The starting design was a 116-residue nanobody against an archaeal transcriptional regulator. It sat on the target using its framework face as well as all three CDRs. All the complexes here were modelled, and the binding outcomes are predictions drawn from them, not measurements.

Target: MLKRHIIVLRKVMDSGPIGIMKLSMETKIPDHQVRYSLRVLEQQGLITPTTQGAVASKSAHEAHSGFNTEFGKIREMMTDIEETGSE

Starting nanobody: QVQLVESGGGLVRTGGSLRLSCAASGSTVNFKAMKWYRQAPGLQREWIATIYKKYPPIYASSVEGRFTGSRENEETVYLYLNNLEPEDTAVYYCEVNDKKDGRYYWGQGTQVTVSS

Backbone model:
């Protein structure tokens, strides 16, 4: 669950704006799980939806401040919303 | 493989301006976003801007309104540094994720020094 959300966020940070279908193809995560991850990431303020797809927010970029992506800060932000059960 | 070269750094006075450039080269260059980071001596690297191919740039709060990035073409991105302050003194790096091989590339860095 948490690992999936981080994989999706990383792809949005690198390739945004990016839509669900392209995210699913590039991450190899099923589109319904990508959609769920995007909803979780948006609720946490880590992505912003646009007419061209999802983009990573300023908050996501600031929380990920180093090369080669250390997501420790982002993991802390997401700890309380890790799973819903409706996947 | 991709090679990145930053340039345009230098010594300027407070209030001055510089234009940094990041030039990517290689047999095939394919990236959708270029990130800029900076690192002052003894501090952690700081993200300062992301320059997208087809979306407005996003800036860190510390530089918003003073720095402007633009993509010149598929290989070259500029970062205009205006109203520079001594706190902006750092080595500036650019980074891309090349879509062809999925790897991250960054340059050697370019030094910006802002004097009082």
């Amino acid at each position: 669950m948490l690992k999936r959300h981080i994989i999706v966020l990383r792809k949005v940070m690198d390739s945004g704006p990016i839509g669900i279908m392209k995210l699913s193809m590039e991450t190899k995560i099923p589109d319904h799980q990508v959609r769920y991850s995007l909803r979780v990431l948006e609720q946490q303020g880590l992505i912003t939806p646009t007419t061209q797809g999802a983009v990573a927010s300023k908050s996501a970029h600031e929380a990920h401040s180093g090369f080669n992506t250390e997501f420790g800060k982002i993991r802390e932000m997401m700890t309380d919303i890790e799973e819903t059960g409706s996947e | 493989q991709v090679q990145l070269v930053e340039s345009g750094g230098g010594l300027v006075r407070t209030g001055g301006s510089l234009r940094l450039s990041c030039a990517a080269s290689g047999s095939t260059v394919n990236f959708k976003a270029m990130k800029w980071y900076r690192q002052a001596p003894g501090l952690q690297r700081e993200w300062i801007a992301t320059i997208y191919k087809k979306y407005p740039p996003i800036y860190a709060s510390s530089v918003e309104g003073r720095f402007t990035g633009s993509r010149e073409n598929e290989e070259t991105v500029y970062l205009y540094l205006n109203n520079l302050e001594p706190e902006d003194t750092a080595v500036y790096y650019c980074e891309v994720n090349d879509k062809k091989d999925g790897r991250y590339y960054w340059g050697q860095g370019t030094q910006v020094t802002v004097s009082s």

Numbering is sequential along each chain, not Kabat or IMGT. The binder's Tyr37, Glu95 and Trp106 gathered around target Phe67, and its Trp47 lay against the helix bearing Lys58, His61 and Glu62. CDR2 covered the area around target Pro17, while CDR3 reached Asp14 and Glu26. Each mutant was built on and compared with the reference, meaning the best design so far.

The first mutant was K32S+T50H. Binder Lys32 rested on target Ser15, near the like-charged Lys22, and binder Thr50 hydrogen-bonded to target His61. Following these changes, the complex was predicted to be less stable. Ser32 bonded to the target's Asp14 backbone and His50 kept the His61 bond, but binder Tyr52 lost its own bond to His61, perhaps crowded by the histidine.

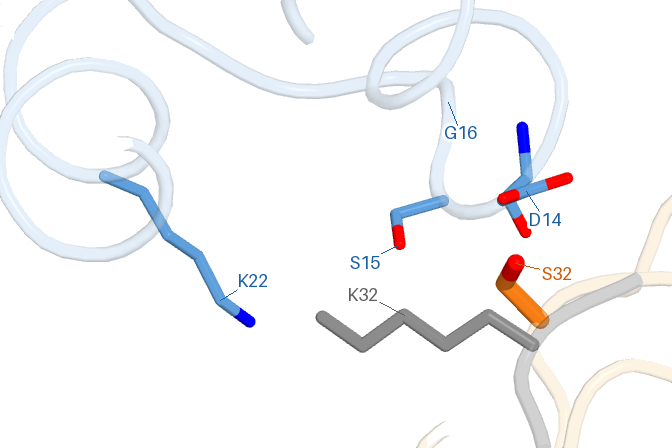
K32S near target Asp14, Ser15 and Lys22, with the old side chain gray, the new one orange and target residues blue. Only one of the repeated predictions is pictured each time, with dashes for its possible hydrogen bonds; the text follows the consensus of the predictions, so the two can differ.

Y55V+I58V shrank two CDR2 residues: Tyr55, which touched target Pro17, Thr50 and Val55, and Ile58, which touched target Lys58. Predicted affinity worsened. The binder's new Val55 met Pro17 and Gln52, and Val58 still reached Lys58. Reduced packing may explain it, though either change could be responsible.

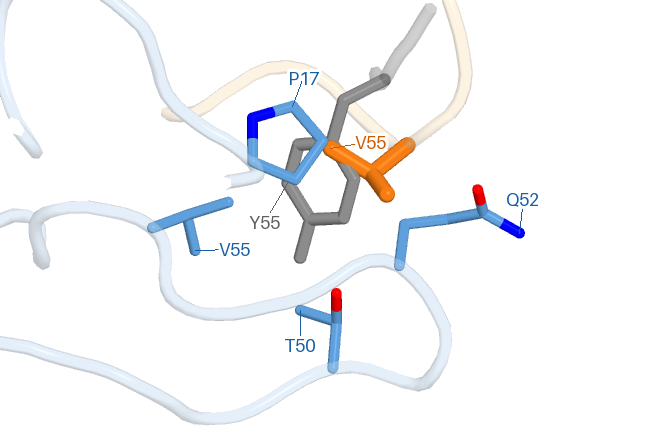
Y55V with target Pro17, Thr50, Gln52 and Val55.

T50L+K54L replaced the threonine bonded to target His61 and a CDR2 lysine that only grazed target Pro17 and Gln52. Introduced into this binder, the pair was a major setback for predicted binding. No reliable pose emerged, so the loss of a polar partner for His61 is only a possible cause.

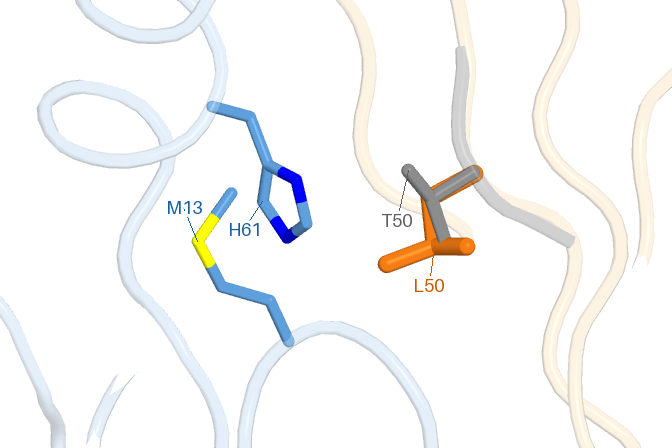
T50L with target Met13 and His61.

N97D altered a CDR3 asparagine lying against target Asp14. For this mutant, the interface was predicted to bind worse. Asp97 gained a salt bridge to target Lys11, but repulsion from Asp14 probably outweighed it.

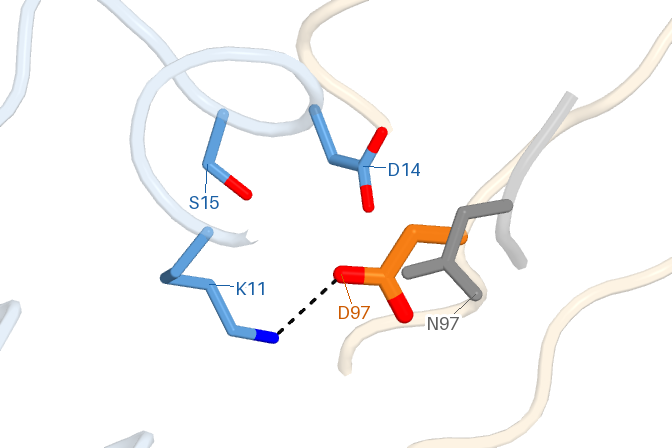
N97D with target Lys11, Asp14 and Ser15.

K99H replaced a CDR3 lysine that paired with target Glu26, hydrogen-bonded to Ser15 and sat near Lys11. If tested, it would be expected to come out level with the reference. His99 kept the Ser15 bond, and relief of the Lys11 repulsion may have offset the lost salt bridge. Lys99 stayed.

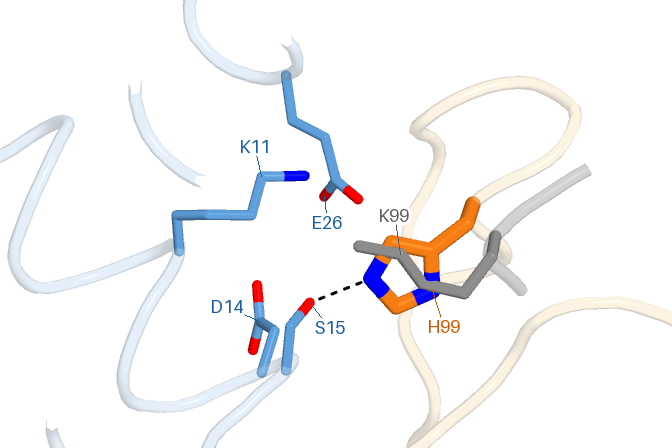
K99H with target Lys11, Ser15 and Glu26.

Y52R changed the CDR2 tyrosine that lay on target Gly16 and bonded to His61. Afterwards the modelled complex was far less stable, with no dependable placement. A flexible, charged chain was probably a poor substitute for a flat ring here.

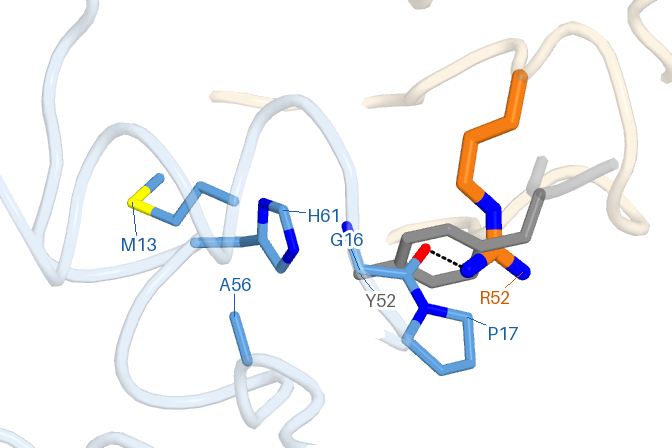
Y52R with target Gly16, Pro17 and His61.

K32Q neutralized the CDR1 lysine beside target Ser15 and Lys22. Predicted affinity was maintained, and the change was not kept. Gln32 still touched Ser15, while binder Lys99 lost its bond there. Repulsion from Lys22 apparently mattered little.

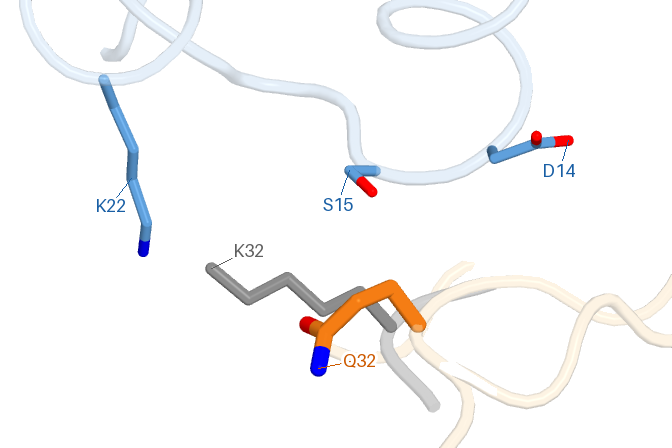
K32Q with target Asp14, Ser15 and Lys22.

E95L+N97Y changed two CDR3 residues, Glu95 against target Phe67 and Asn97 against target Asp14. Together they were an improvement for predicted binding, and this became the reference. Both new side chains kept those partners, while binder Lys35 traded its Asp14 salt bridge for a bond to the target's Met13 backbone. Binder Lys32 and Trp47 also gained bonds to the target backbone. Leucine plausibly suited a phenyl ring better than a carboxylate did, and tyrosine offered more surface, but neither was tried alone.

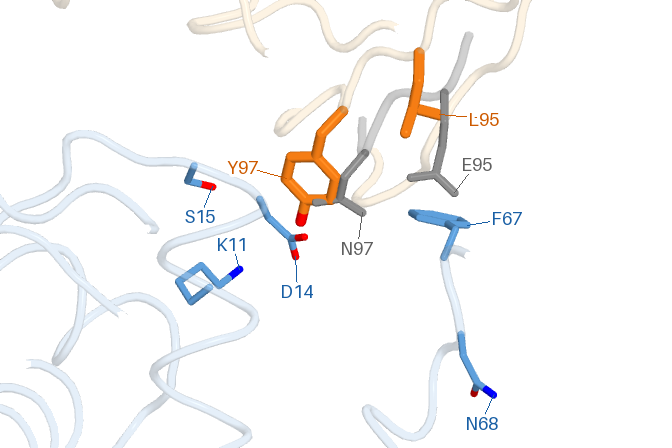
E95L+N97Y with target Lys11, Asp14 and Phe67.

Y55R replaced the tyrosine now resting on target Thr50 and Val55. This mutant was predicted to bind far worse and could not be placed with confidence. That uncharged patch may have accommodated a long cation poorly.

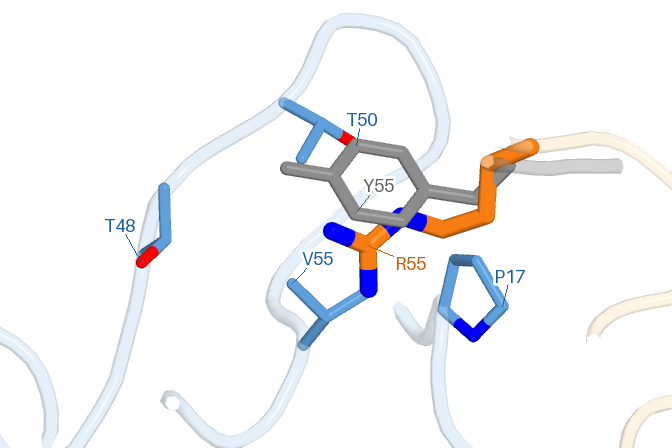
Y55R overlaid on the reference's pose, with target Pro17, Thr50 and Val55.

Y55V swapped the same tyrosine, on target Thr50 and Val55, for a small branched residue. It came out ahead in the predictions and became the reference. The valine contacted target Thr50 and Gln52, and binder Lys32 settled onto Pro17, suggesting a closer fit. The earlier loss with Y55V+I58V may therefore have reflected I58V or the different CDR3.

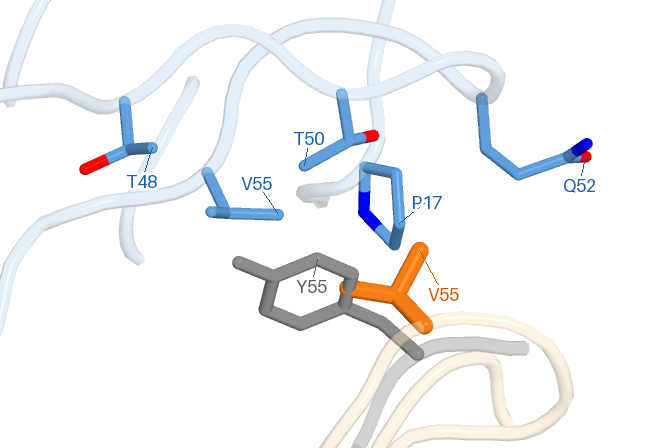
Y55V with target Pro17, Thr50, Gln52 and Val55.

L95Y enlarged the leucine sitting against target Phe67. Following the change, the modelled complex was less stable. Tyr95 no longer engaged Phe67 and only brushed target Asp14, and binder Tyr104 lost its Phe67 contact too. The ring was probably too bulky for that cluster.

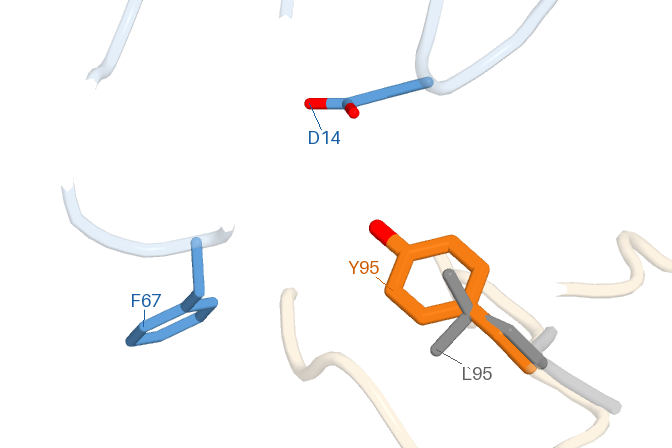
L95Y with target Asp14 and Phe67.

T50L+I58K changed two binder neighbours of target His61: Thr50, by now scarcely in contact, and Ile58, which leaned on it. Predicted affinity worsened sharply. There was no trustworthy pose to explain why, although T50L had now appeared in two severe losses, which made it a suspect.

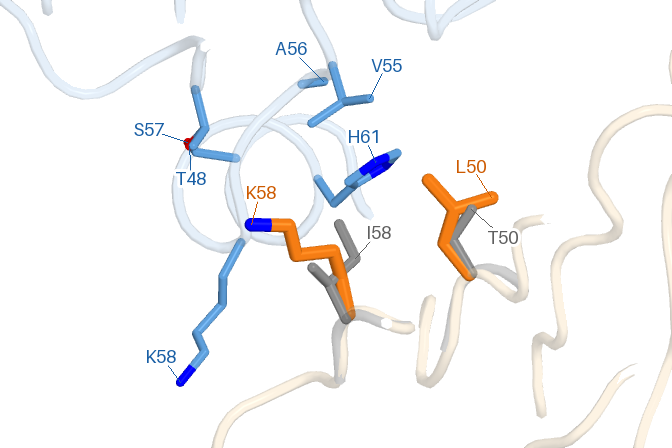
T50L+I58K overlaid on the reference's pose, with target Val55, Lys58 and His61.

Y59I+Y97W replaced CDR2's Tyr59, which skimmed target Lys58, and Tyr97, which lay on target Asp14. In this binder the pair was a setback for predicted binding. Both new residues kept those contacts, while binder Ile58 shifted from target His61 to Lys58. The contacts offered no clear explanation.

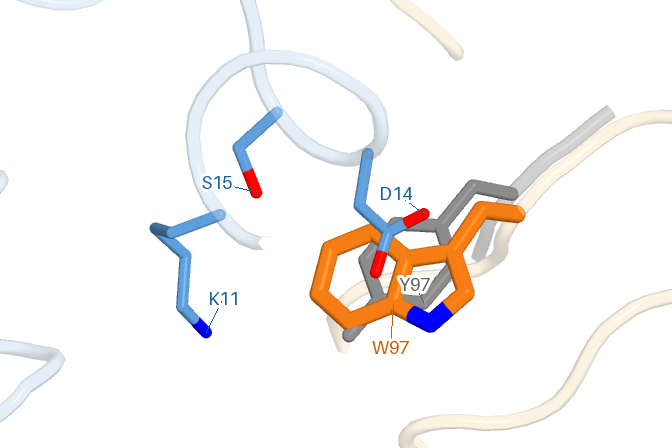
Y97W with target Lys11, Asp14 and Ser15.

Y52L+I58Y removed the ring now lying on target Pro17 and Val55 and put one where Ile58 met target His61. The interface was predicted to bind much worse, and its geometry was uncertain. Losing the aromatic at binder position 52 was a plausible cause, but so was added bulk at 58.

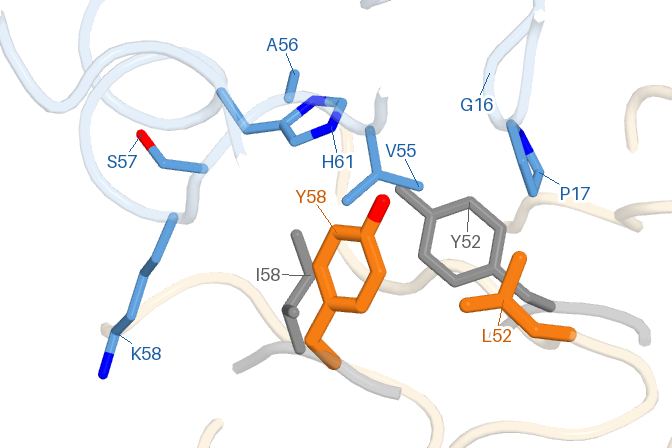
Y52L+I58Y with target Pro17, Val55, Lys58 and His61.

Y52E put an acid in place of that same ring on target Pro17 and Val55. If tested, it would be expected to fall far behind the reference. As with arginine, no convincing pose was found, suggesting that this nonpolar patch disfavored either charge.

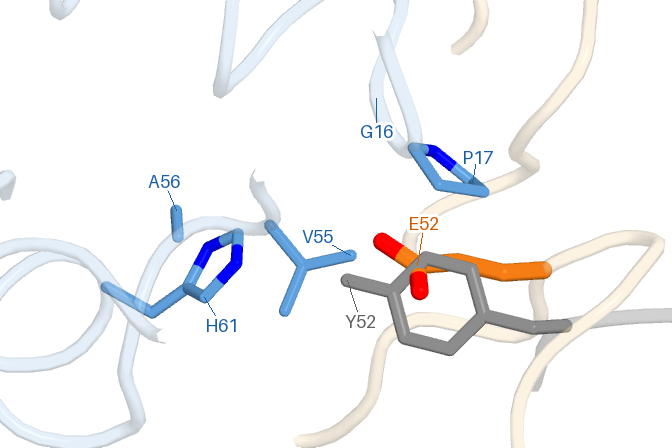
Y52E with target Pro17, Val55 and His61.

T50N+Y104H changed the threonine at the edge of target His61 and a CDR3 tyrosine that bonded to target Asp14 and touched Phe67. The resulting complex was predicted to be about equally stable, so the reference stood. Asn50 hydrogen-bonded to His61, and His104 kept both the Asp14 bond and the Phe67 contact, so the replacements probably did similar jobs.

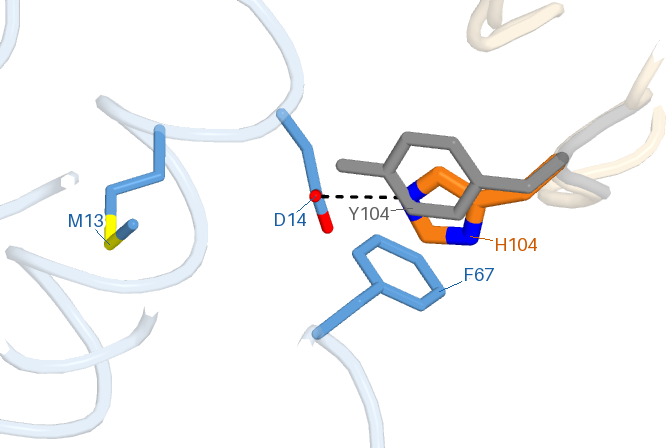
Y104H with target Met13, Asp14 and Phe67.

Y52W enlarged the ring on target Pro17 and Val55. Predicted affinity improved, making this the reference. Trp52 kept both partners, binder Thr50 regained its bond to His61, and binder Trp47 recovered a backbone bond with target Ser65. The broader indole may have seated the neighbouring residues better.

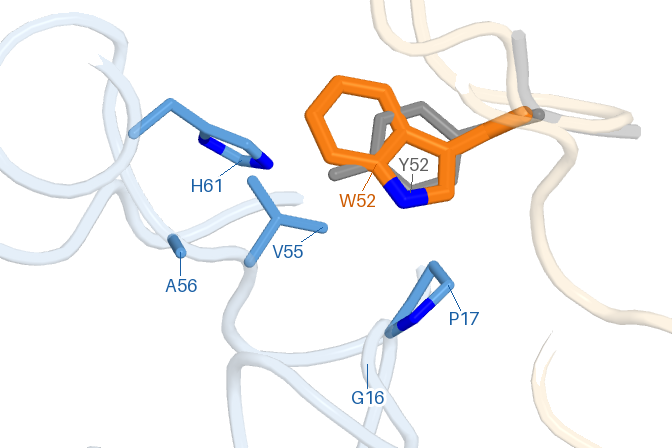
Y52W with target Pro17, Val55 and His61.

W52F put a smaller ring in place of the tryptophan on target Pro17 and Val55. It was a setback for predicted binding. Phe52 touched the same pair, but the bonds that binder Thr50 and Trp47 had just recovered disappeared, again suggesting that ring size affected the wider fit.

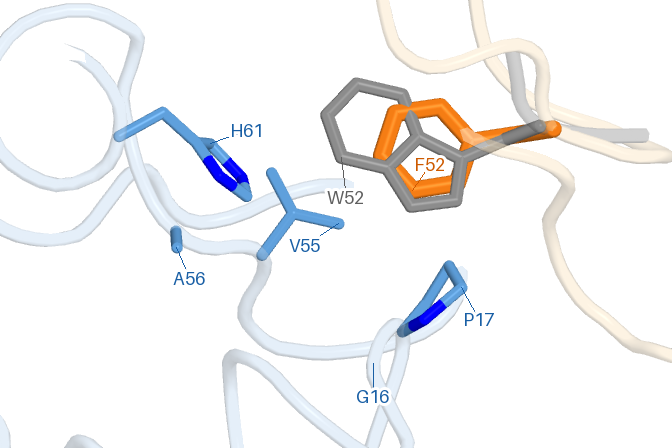
W52F with target Pro17, Val55 and His61.

The best design overall was Y52W+Y55V+E95L+N97Y, which had a confidently modelled interface and was predicted to bind far better than the start.

Final nanobody: QVQLVESGGGLVRTGGSLRLSCAASGSTVNFKAMKWYRQAPGLQREWIATIWKKVPPIYASSVEGRFTGSRENEETVYLYLNNLEPEDTAVYYCLVYDKKDGRYYWGQGTQVTVSS

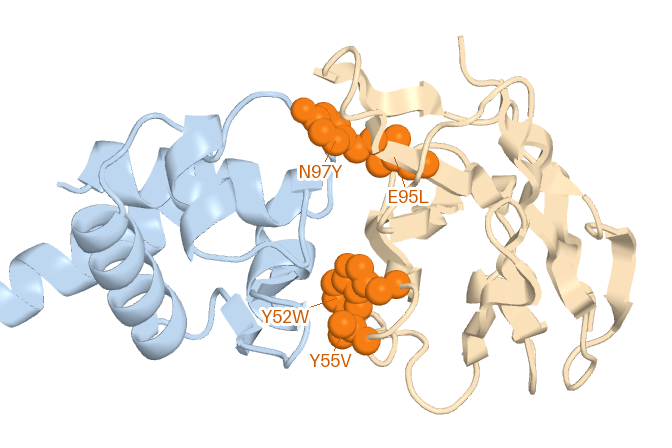
The whole final complex, target pale blue and binder pale orange, with side chains that differ from the start as orange spheres.

For this target, the predictions favor well-fitted nonpolar side chains at two patches. Around target Pro17 and Val55, that means a large aromatic at binder position 52, preferably tryptophan, and a compact valine at 55, at least alongside the final CDR3. Around target Phe67, it means leucine at binder 95, supported by Tyr37, Tyr104 and Trp106. That leucine's gain came jointly with Tyr97, which covers target Asp14.

Between the patches, the favored design keeps binder Trp47 and Ile58 on the target helix and a small polar residue at 50 facing His61. Binder positions 32, 99 and 104 appear to tolerate some polar substitutions. The predictions argue against charge at 52, arginine at 55, tyrosine at 95 and an acid at 97. Leucine at 50 also looks risky, though it was only tried in combination.